Nanobody variants against the mRNA interferase RelE/StbE

The target is the bacterial mRNA interferase RelE/StbE.

Target sequence: MDMYEVTLSKAAKKSIENLPMVDRKKLNRLIDSLKTTGPMQPSFRNFSKLGKDTYHCHLSYSWVACWRNENGTLTIEVYYVGSREKAPY

Starting nanobody, numbered sequentially rather than by an antibody scheme: QVQLVETGGGLVQPGGSLRLSCTASGFTISKIYMNWVRQAPGKGLEWLSGIDGKKGNTYYADSVKGRFTISRDNAKNTLYLQMNSLQPDDTAVYFCAKNPYDEDDDTYVEPPGIWGQGTQVTVSS

Folding the sequences together gives this model.
Amino acid sequence: MDMYEVTLSKAAKKSIENLPMVDRKKLNRLIDSLKTTGPMQPSFRNFSKLGKDTYHCHLSYSWVACWRNENGTLTIEVYYVGSREKAPY
Amino acid sequence: QVQLVETGGGLVQPGGSLRLSCTASGFTISKIYMNWVRQAPGKGLEWLSGIDGKKGNTYYADSVKGRFTISRDNAKNTLYLQMNSLQPDDTAVYFCAKNPYDEDDDTYVEPPGIWGQGTQVTVSS
């Protein structure tokens, strides 16, 4: 049962096209977890809150995902999927 | 076949304590990230706590840190939430939840994510 709606920004969707298959599988698992239990995902590698409503984790050594959940809503947006070096934090 | 059943909810006075239980069947809780979440009347879901399957590390939302304790009994396949210093704002339906995936990226864990039906906790004079 999905309790949260998870969307991806246009930029994140485009970045996924270049994501290695292993990292794509990890991203899909992250999205499923976000849908089920929400934005707090401490079991994922290097999970941390970036700000009030923003979060990140590492999909692998080289790749990260960032998402936001506006307080009081059942929606989450994955707004960055990309290299650790260019991550917006 | 996969099921989570929450028990232990009830009516308690402010400052009181309750221990919630979540018994799992159809899978082994020690191998999967398990969570407690709650939903207060007219509000969205609030993640409270989690315990990872491989390492047993525990995690807490700031709103409950220091008051709530997650634990598990692997022999009974049961997850617990000890809730202390309860206040009216803790009134909610409490759910345990299984994530569809553990932290190990080499293995997809079946079954998909599930929730129990919840147990009501009411904190009131």

All structures and outcomes described here are predictions from a structural model, and none has been verified by measurement.

For binding to the target, is the Y33->A variant an upgrade or a downgrade? Y33 lies in the binder's CDR1, and its contacts are unknown because the starting design cannot be placed reliably on the target.

Prediction: A downgrade. The alanine variant has no reliable placement either, so contacts cannot explain the result. The starting design remains the template, the best design so far, on which each new substitution is made.

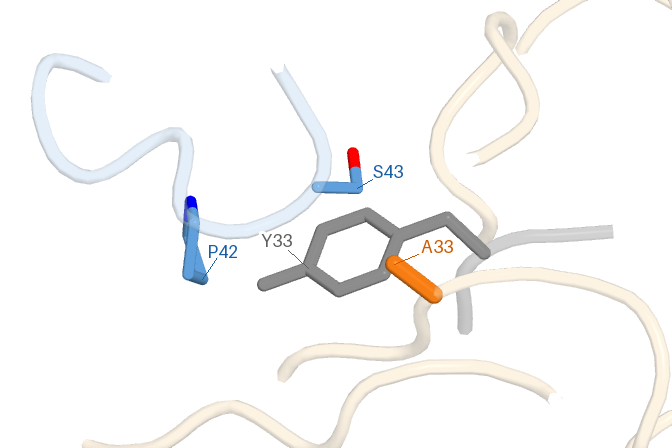
Y33->A, with the old side chain in gray, the new one in orange, and target P42 and S43 in blue. Only one of the repeated predictions is pictured each time, with dashes for its possible hydrogen bonds; only those that persist from model to model count as bonds in the text.

Can I order D104->S without worrying about losing binding? D104 is in the binder's CDR3, and its partners in the template are likewise uncertain.

Prediction: Yes, binding should improve. The binder now adopts a well-defined pose, with a hydrogen bond between the backbones of S104 and target S43. A small, neutral side chain may let the loop approach more easily than aspartate does. This variant becomes the template.

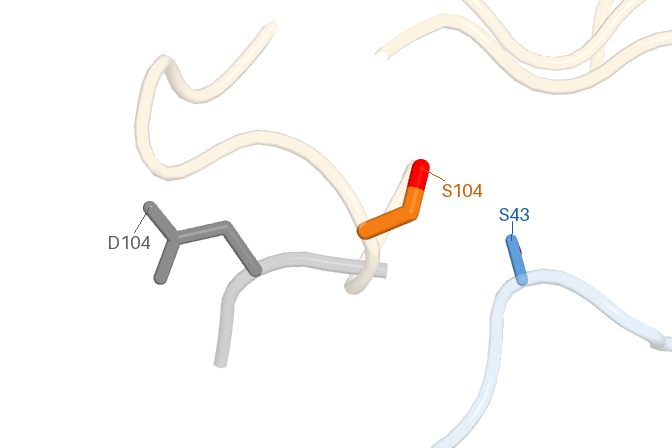
D104->S beside target S43, with the old binder laid onto the new pose.

Is the P111->S variant a stronger binder? This CDR3 proline has no consistent contact with the target.

Prediction: Yes, it is modelled as stronger. Serine finds no steady partner either, while binder E103 loses its salt bridge to target R29 and its packing against target F44, and the S104 backbone bond disappears. These losses do not explain the gain, though removing proline may relax the loop. The substitution is kept.

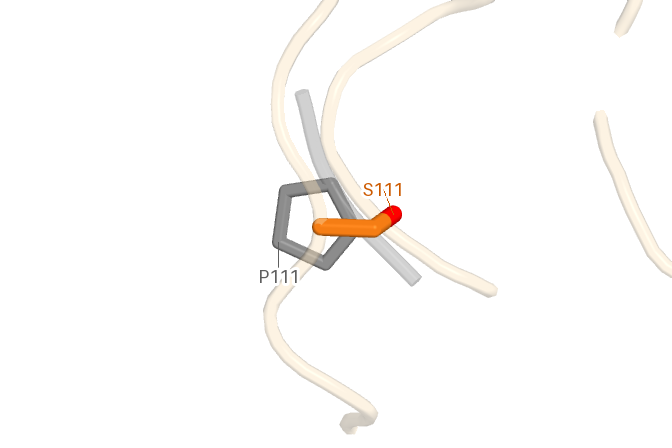
P111->S, with no target residue near enough to be drawn.

Does D106->Q reduce the binder's affinity for the target? D106, in CDR3, only grazes target R29.

Prediction: No, it raises the predicted affinity. Glutamine makes no lasting contact, but binder E103 again rests against target F44, and binder E110 forms a salt bridge with target R29. Removing a charge from this acidic loop may help the remaining acids settle. Q106 joins the template.

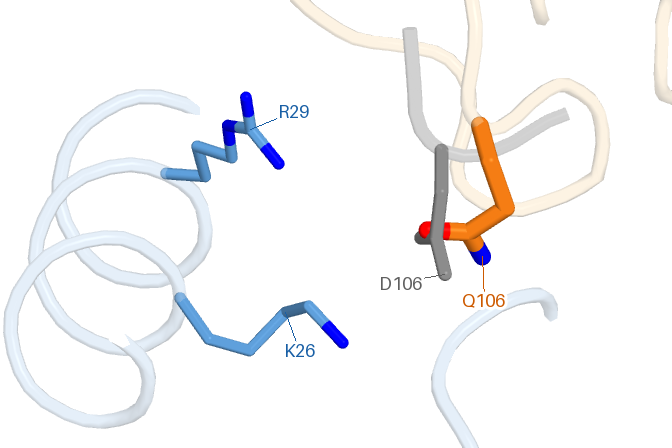
D106->Q with target K26 and R29.

Is Y33->H an upgrade or a downgrade for binding? In the template, this CDR1 tyrosine rests against target S43.

Prediction: A downgrade. The smaller histidine hardly reaches S43. Binder N99 also loses its hydrogen bond to target Q41, and binder W115 its packing against target T37, suggesting a looser fit in this template. Tyrosine stays.

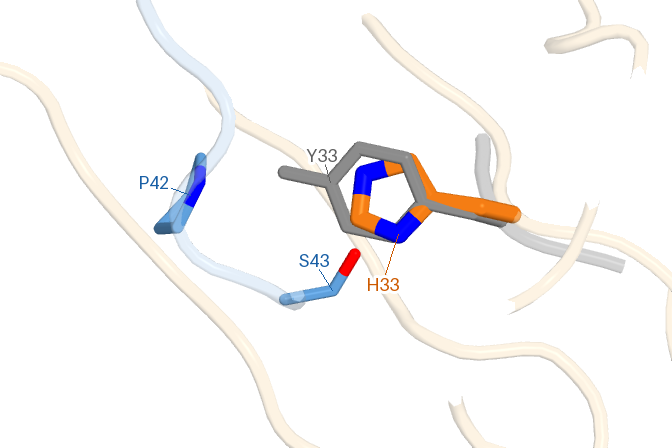
Y33->H with target P42 and S43.

Can I order N99->A without risking binding? N99, in CDR3, hydrogen-bonds to target T37 and Q41.

Prediction: No, binding is expected to drop sharply. Alanine sits against target S33 but has no amide to form those bonds, a likely cause of the loss. Binder Y101 and W115 also lose their packing against target F44 and T37, respectively. The template is unchanged.

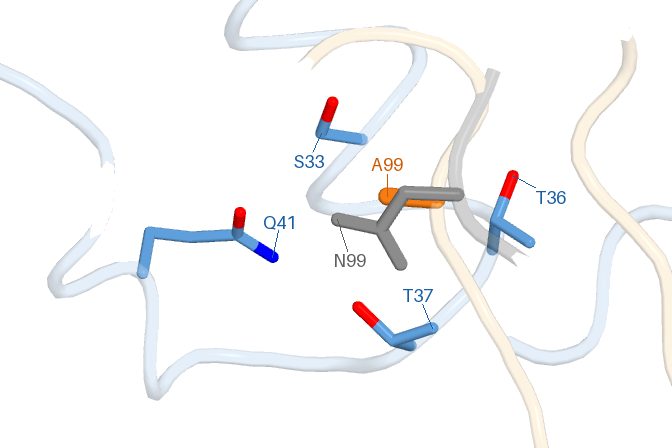
N99->A with target S33, T36, T37 and Q41.

Is the I32->F variant a stronger binder? I32, in CDR1, has no stable partner on the target.

Prediction: Yes, it is computed to be stronger. Phenylalanine has no such partner either, so it probably acts indirectly, perhaps by supporting CDR3. Binder Y101 gains a hydrogen bond to target D32 and leaves target F44, while E103 replaces E110 as the binder's salt-bridge partner for target R29. F32 is carried forward.

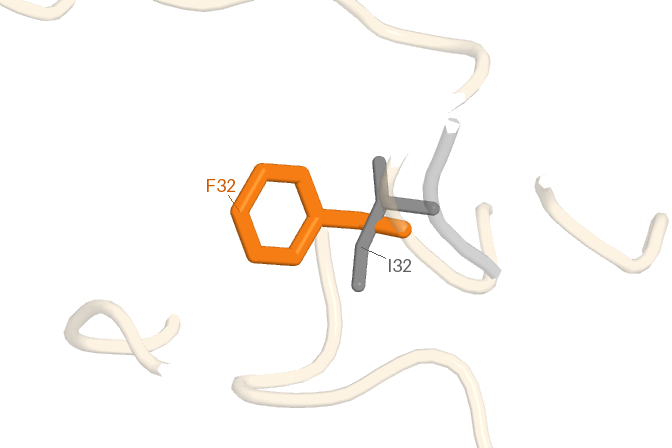
I32->F, with no target residue within drawing range.

Does G113->Y reduce affinity for the target? The backbone of this CDR3 glycine hydrogen-bonds to the backbone of target M1.

Prediction: Yes, it greatly reduces the predicted affinity. The binder no longer has a dependable pose. The loop may need glycine's backbone freedom, or may lack room for a ring. Glycine is retained.

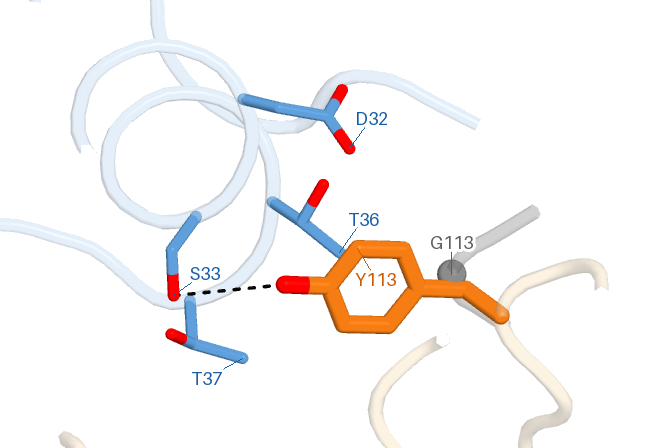
G113->Y with target D32, S33, T36 and T37.

For binding, is Y101->K an upgrade or a downgrade? Y101, in CDR3, lies against R29 and D32 on a target helix and hydrogen-bonds to D32.

Prediction: A large downgrade. No convincing complex forms in the model. Lysine could in principle pair with target D32, but it lacks the flat ring and would bring positive charge close to target R29. The template keeps Y101.

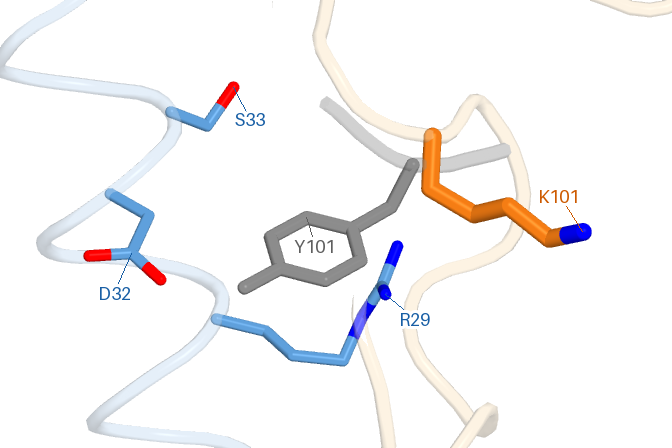
Y101->K with target R29, D32 and S33.

Can I order N35->H without fear of losing binding? N35, in CDR1, sits against target T37.

Prediction: No, binding is expected to fall. Histidine meets the same threonine, so the contacts leave the decline unexplained, although a ring may fit less comfortably than the smaller amide. The variant is set aside.

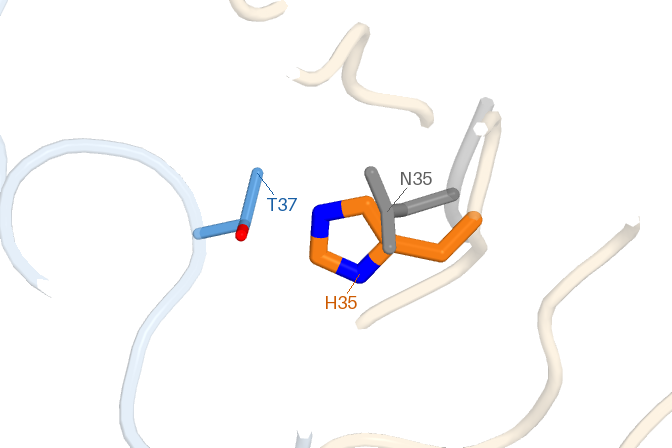
N35->H beside target T37.

Is the P100->S variant a stronger binder? This CDR3 proline rests on the target helix at D32 and S33.

Prediction: No, it is modelled as weaker. Serine only brushes target D32. Binder N99 trades its hydrogen bond with target Q41 for one with target S33, binder Y101 loses its bond to target D32, and binder Y33 leaves target P42. Proline probably supplies both packing surface and stiffness that aligns its neighbours, and it stays.

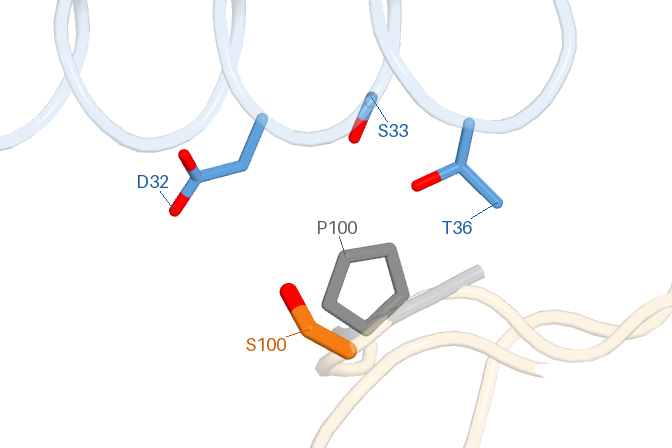
P100->S with target D32, S33 and T36.

Does Y33->H reduce affinity now that the template carries F32? Here the binder's tyrosine lies against both P42 and S43 of the target.

Prediction: No, it raises the computed affinity. Histidine again only skims target S43, and binder W115 again loses its packing against target T37, but this time binder N99 keeps its bond to target Q41. The two templates differ only by I32->F, so the neighbouring phenylalanine may help the binder accommodate histidine. The contacts do not show why it comes out ahead. H33 enters the template.

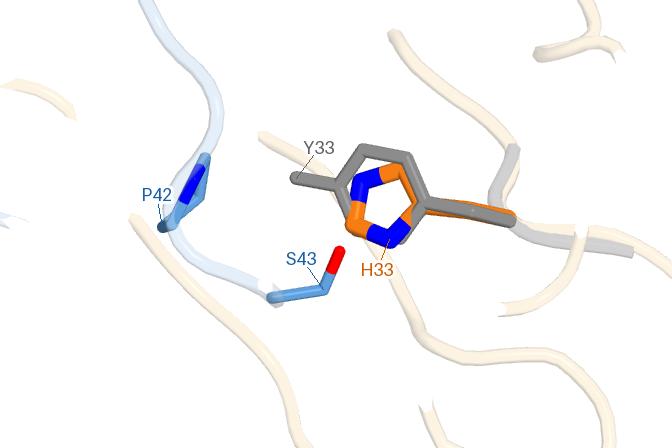
Y33->H with target P42 and S43.

Is E103->W an upgrade or a downgrade for binding? E103, in CDR3, forms salt bridges with target K26 and R29 and lies against target S43 and F44.

Prediction: A large downgrade. Tryptophan covers target K26, R29 and F44 but offers no negative charge, which probably accounts for much of the loss. Hydrogen bonds from binder N99 to target Q41 and binder Y108 to target R29 also break. Added packing by binder L45 and W115, and a salt bridge from binder E110 to target R29, do not compensate. Glutamate stays.

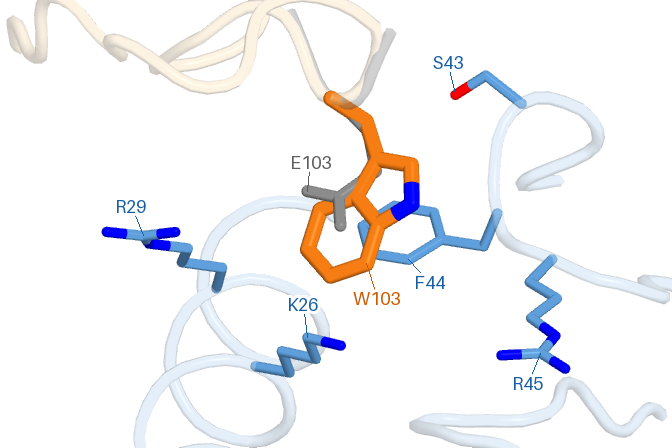
E103->W with target K26, R29, S43, F44 and R45.

Can I order Y101->M without worrying about binding? The binder's tyrosine spans target R29 and D32 and hydrogen-bonds to the latter.

Prediction: No, modelled binding falls steeply, and the pose becomes uncertain. Methionine is uncharged yet fails as lysine does, which suggests that the missing ring and hydroxyl matter more than any added charge. The template is unchanged.

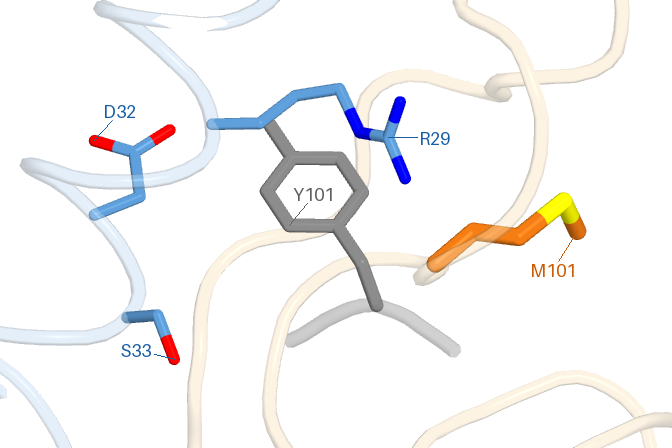
Y101->M with target R29, D32 and S33.

Is the A97->H variant a stronger binder? A97, at the base of CDR3, makes only light contact with target T37.

Prediction: No, it is predicted to be far weaker. The variant cannot be positioned with confidence, perhaps because histidine crowds the base of the loop where the target helix comes close. Alanine is retained.

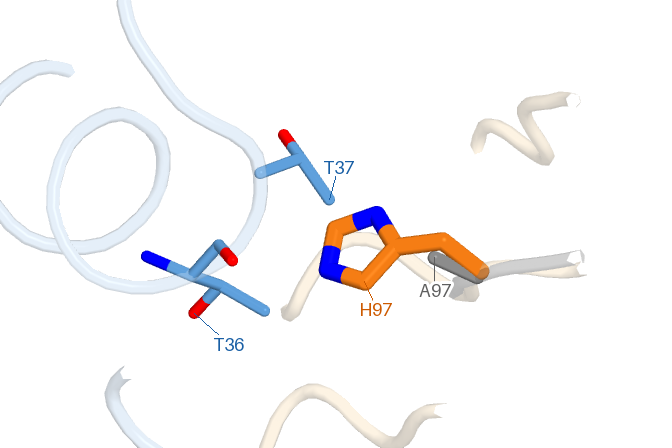
A97->H laid onto the earlier design's pose, with target T36 and T37.

Does E103->Y reduce the binder's affinity? The template's glutamate pairs with target K26 and R29 and rests against target S43 and F44.

Prediction: Yes, it sharply reduces the expected affinity. Tyrosine lies against target R29, S33 and F44, hydrogen-bonding to S33 and the R29 backbone, and binder L45 reaches target M3. However, the salt bridges are gone, binder N99 loses its bond to target Q41, and binder P100 leaves target S33. As with tryptophan, aromatic contact seems a poor exchange for charge pairing. E103 remains.

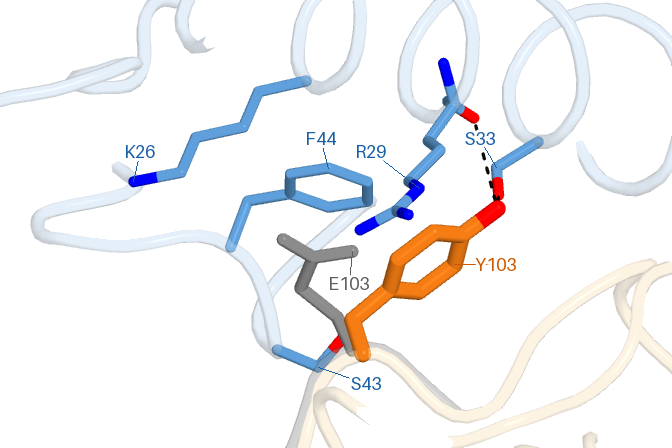
E103->Y with target K26, R29, S33, S43 and F44.

For binding to the target, is P100->Q an upgrade or a downgrade? The binder's proline sits against target D32 and S33.

Prediction: A large downgrade. Glutamine keeps only the D32 contact. Although binder L45 gains target M3, binder N99 and Y108 lose their hydrogen bonds to target Q41 and R29, respectively. Serine also disturbs N99, which supports the idea that proline shapes this stretch of CDR3. The template keeps P100.

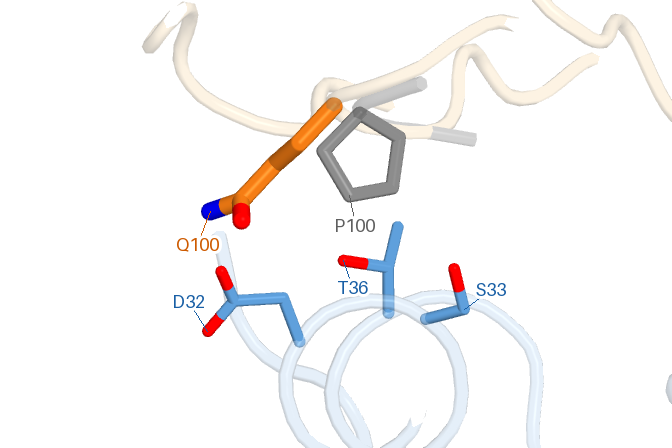
P100->Q with target D32, S33 and T36.

Can I order N99->A on the template carrying F32 and H33 without losing binding? Here N99 hydrogen-bonds to target T37 and Q41 and also presses against T37.

Prediction: No, binding is again expected to drop greatly. Alanine scarcely reaches target T37, and binder Y101 loses its packing against target D32, though binder E103 gains some against target K26. A large loss on both templates points to the amide's hydrogen bonds as an anchor. Asparagine stays.

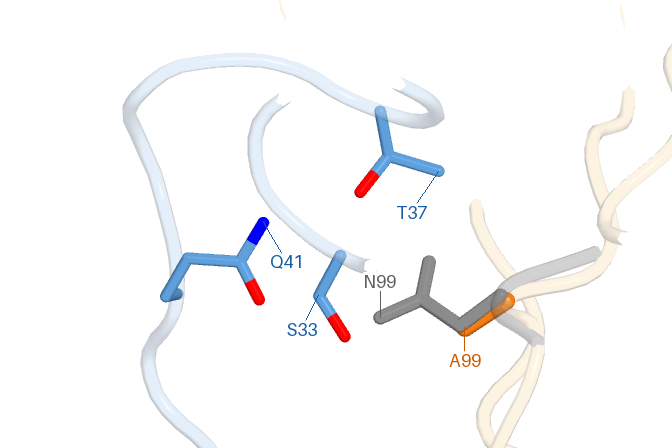
N99->A with target S33, T37 and Q41.

The best design overall carries I32->F, Y33->H, D104->S, D106->Q and P111->S. It is predicted to bind far better than the start, with a confidently modelled interface.

Final sequence: QVQLVETGGGLVQPGGSLRLSCTASGFTISKFHMNWVRQAPGKGLEWLSGIDGKKGNTYYADSVKGRFTISRDNAKNTLYLQMNSLQPDDTAVYFCAKNPYDESDQTYVESPGIWGQGTQVTVSS

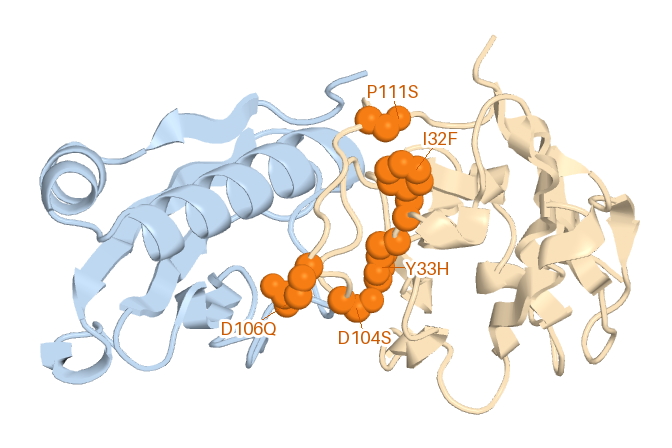
The final complex, with the target in pale blue, the binder in pale orange and the side chains that differ from the start as orange spheres.

The predictions favor a binder whose CDR3 matches the target's helical surface from K26 to T37 and the adjoining loop. On the binder, this means an amide at 99 for target T37 and Q41, proline at 100 against target D32 and S33, tyrosine at 101 across target R29 and D32, and an acid at 103 for target K26 and R29. Around these, binder Y108 hydrogen-bonds to target R29, binder W47 and Y59 cover target P42, binder L45 meets target Y4 and L74, and binder W115 engages target M3 and the T36 backbone. These surrounding positions are not tested by substitution.

The predictions also favor neutral residues over aspartate at binder positions 104 and 106, serine at 111 and phenylalanine at 32, with histidine at 33 helping only once F32 is present. They disfavor larger side chains at binder N35, A97 and G113, aromatic rings in place of the E103 charge, and every tested replacement of N99, P100 or Y101.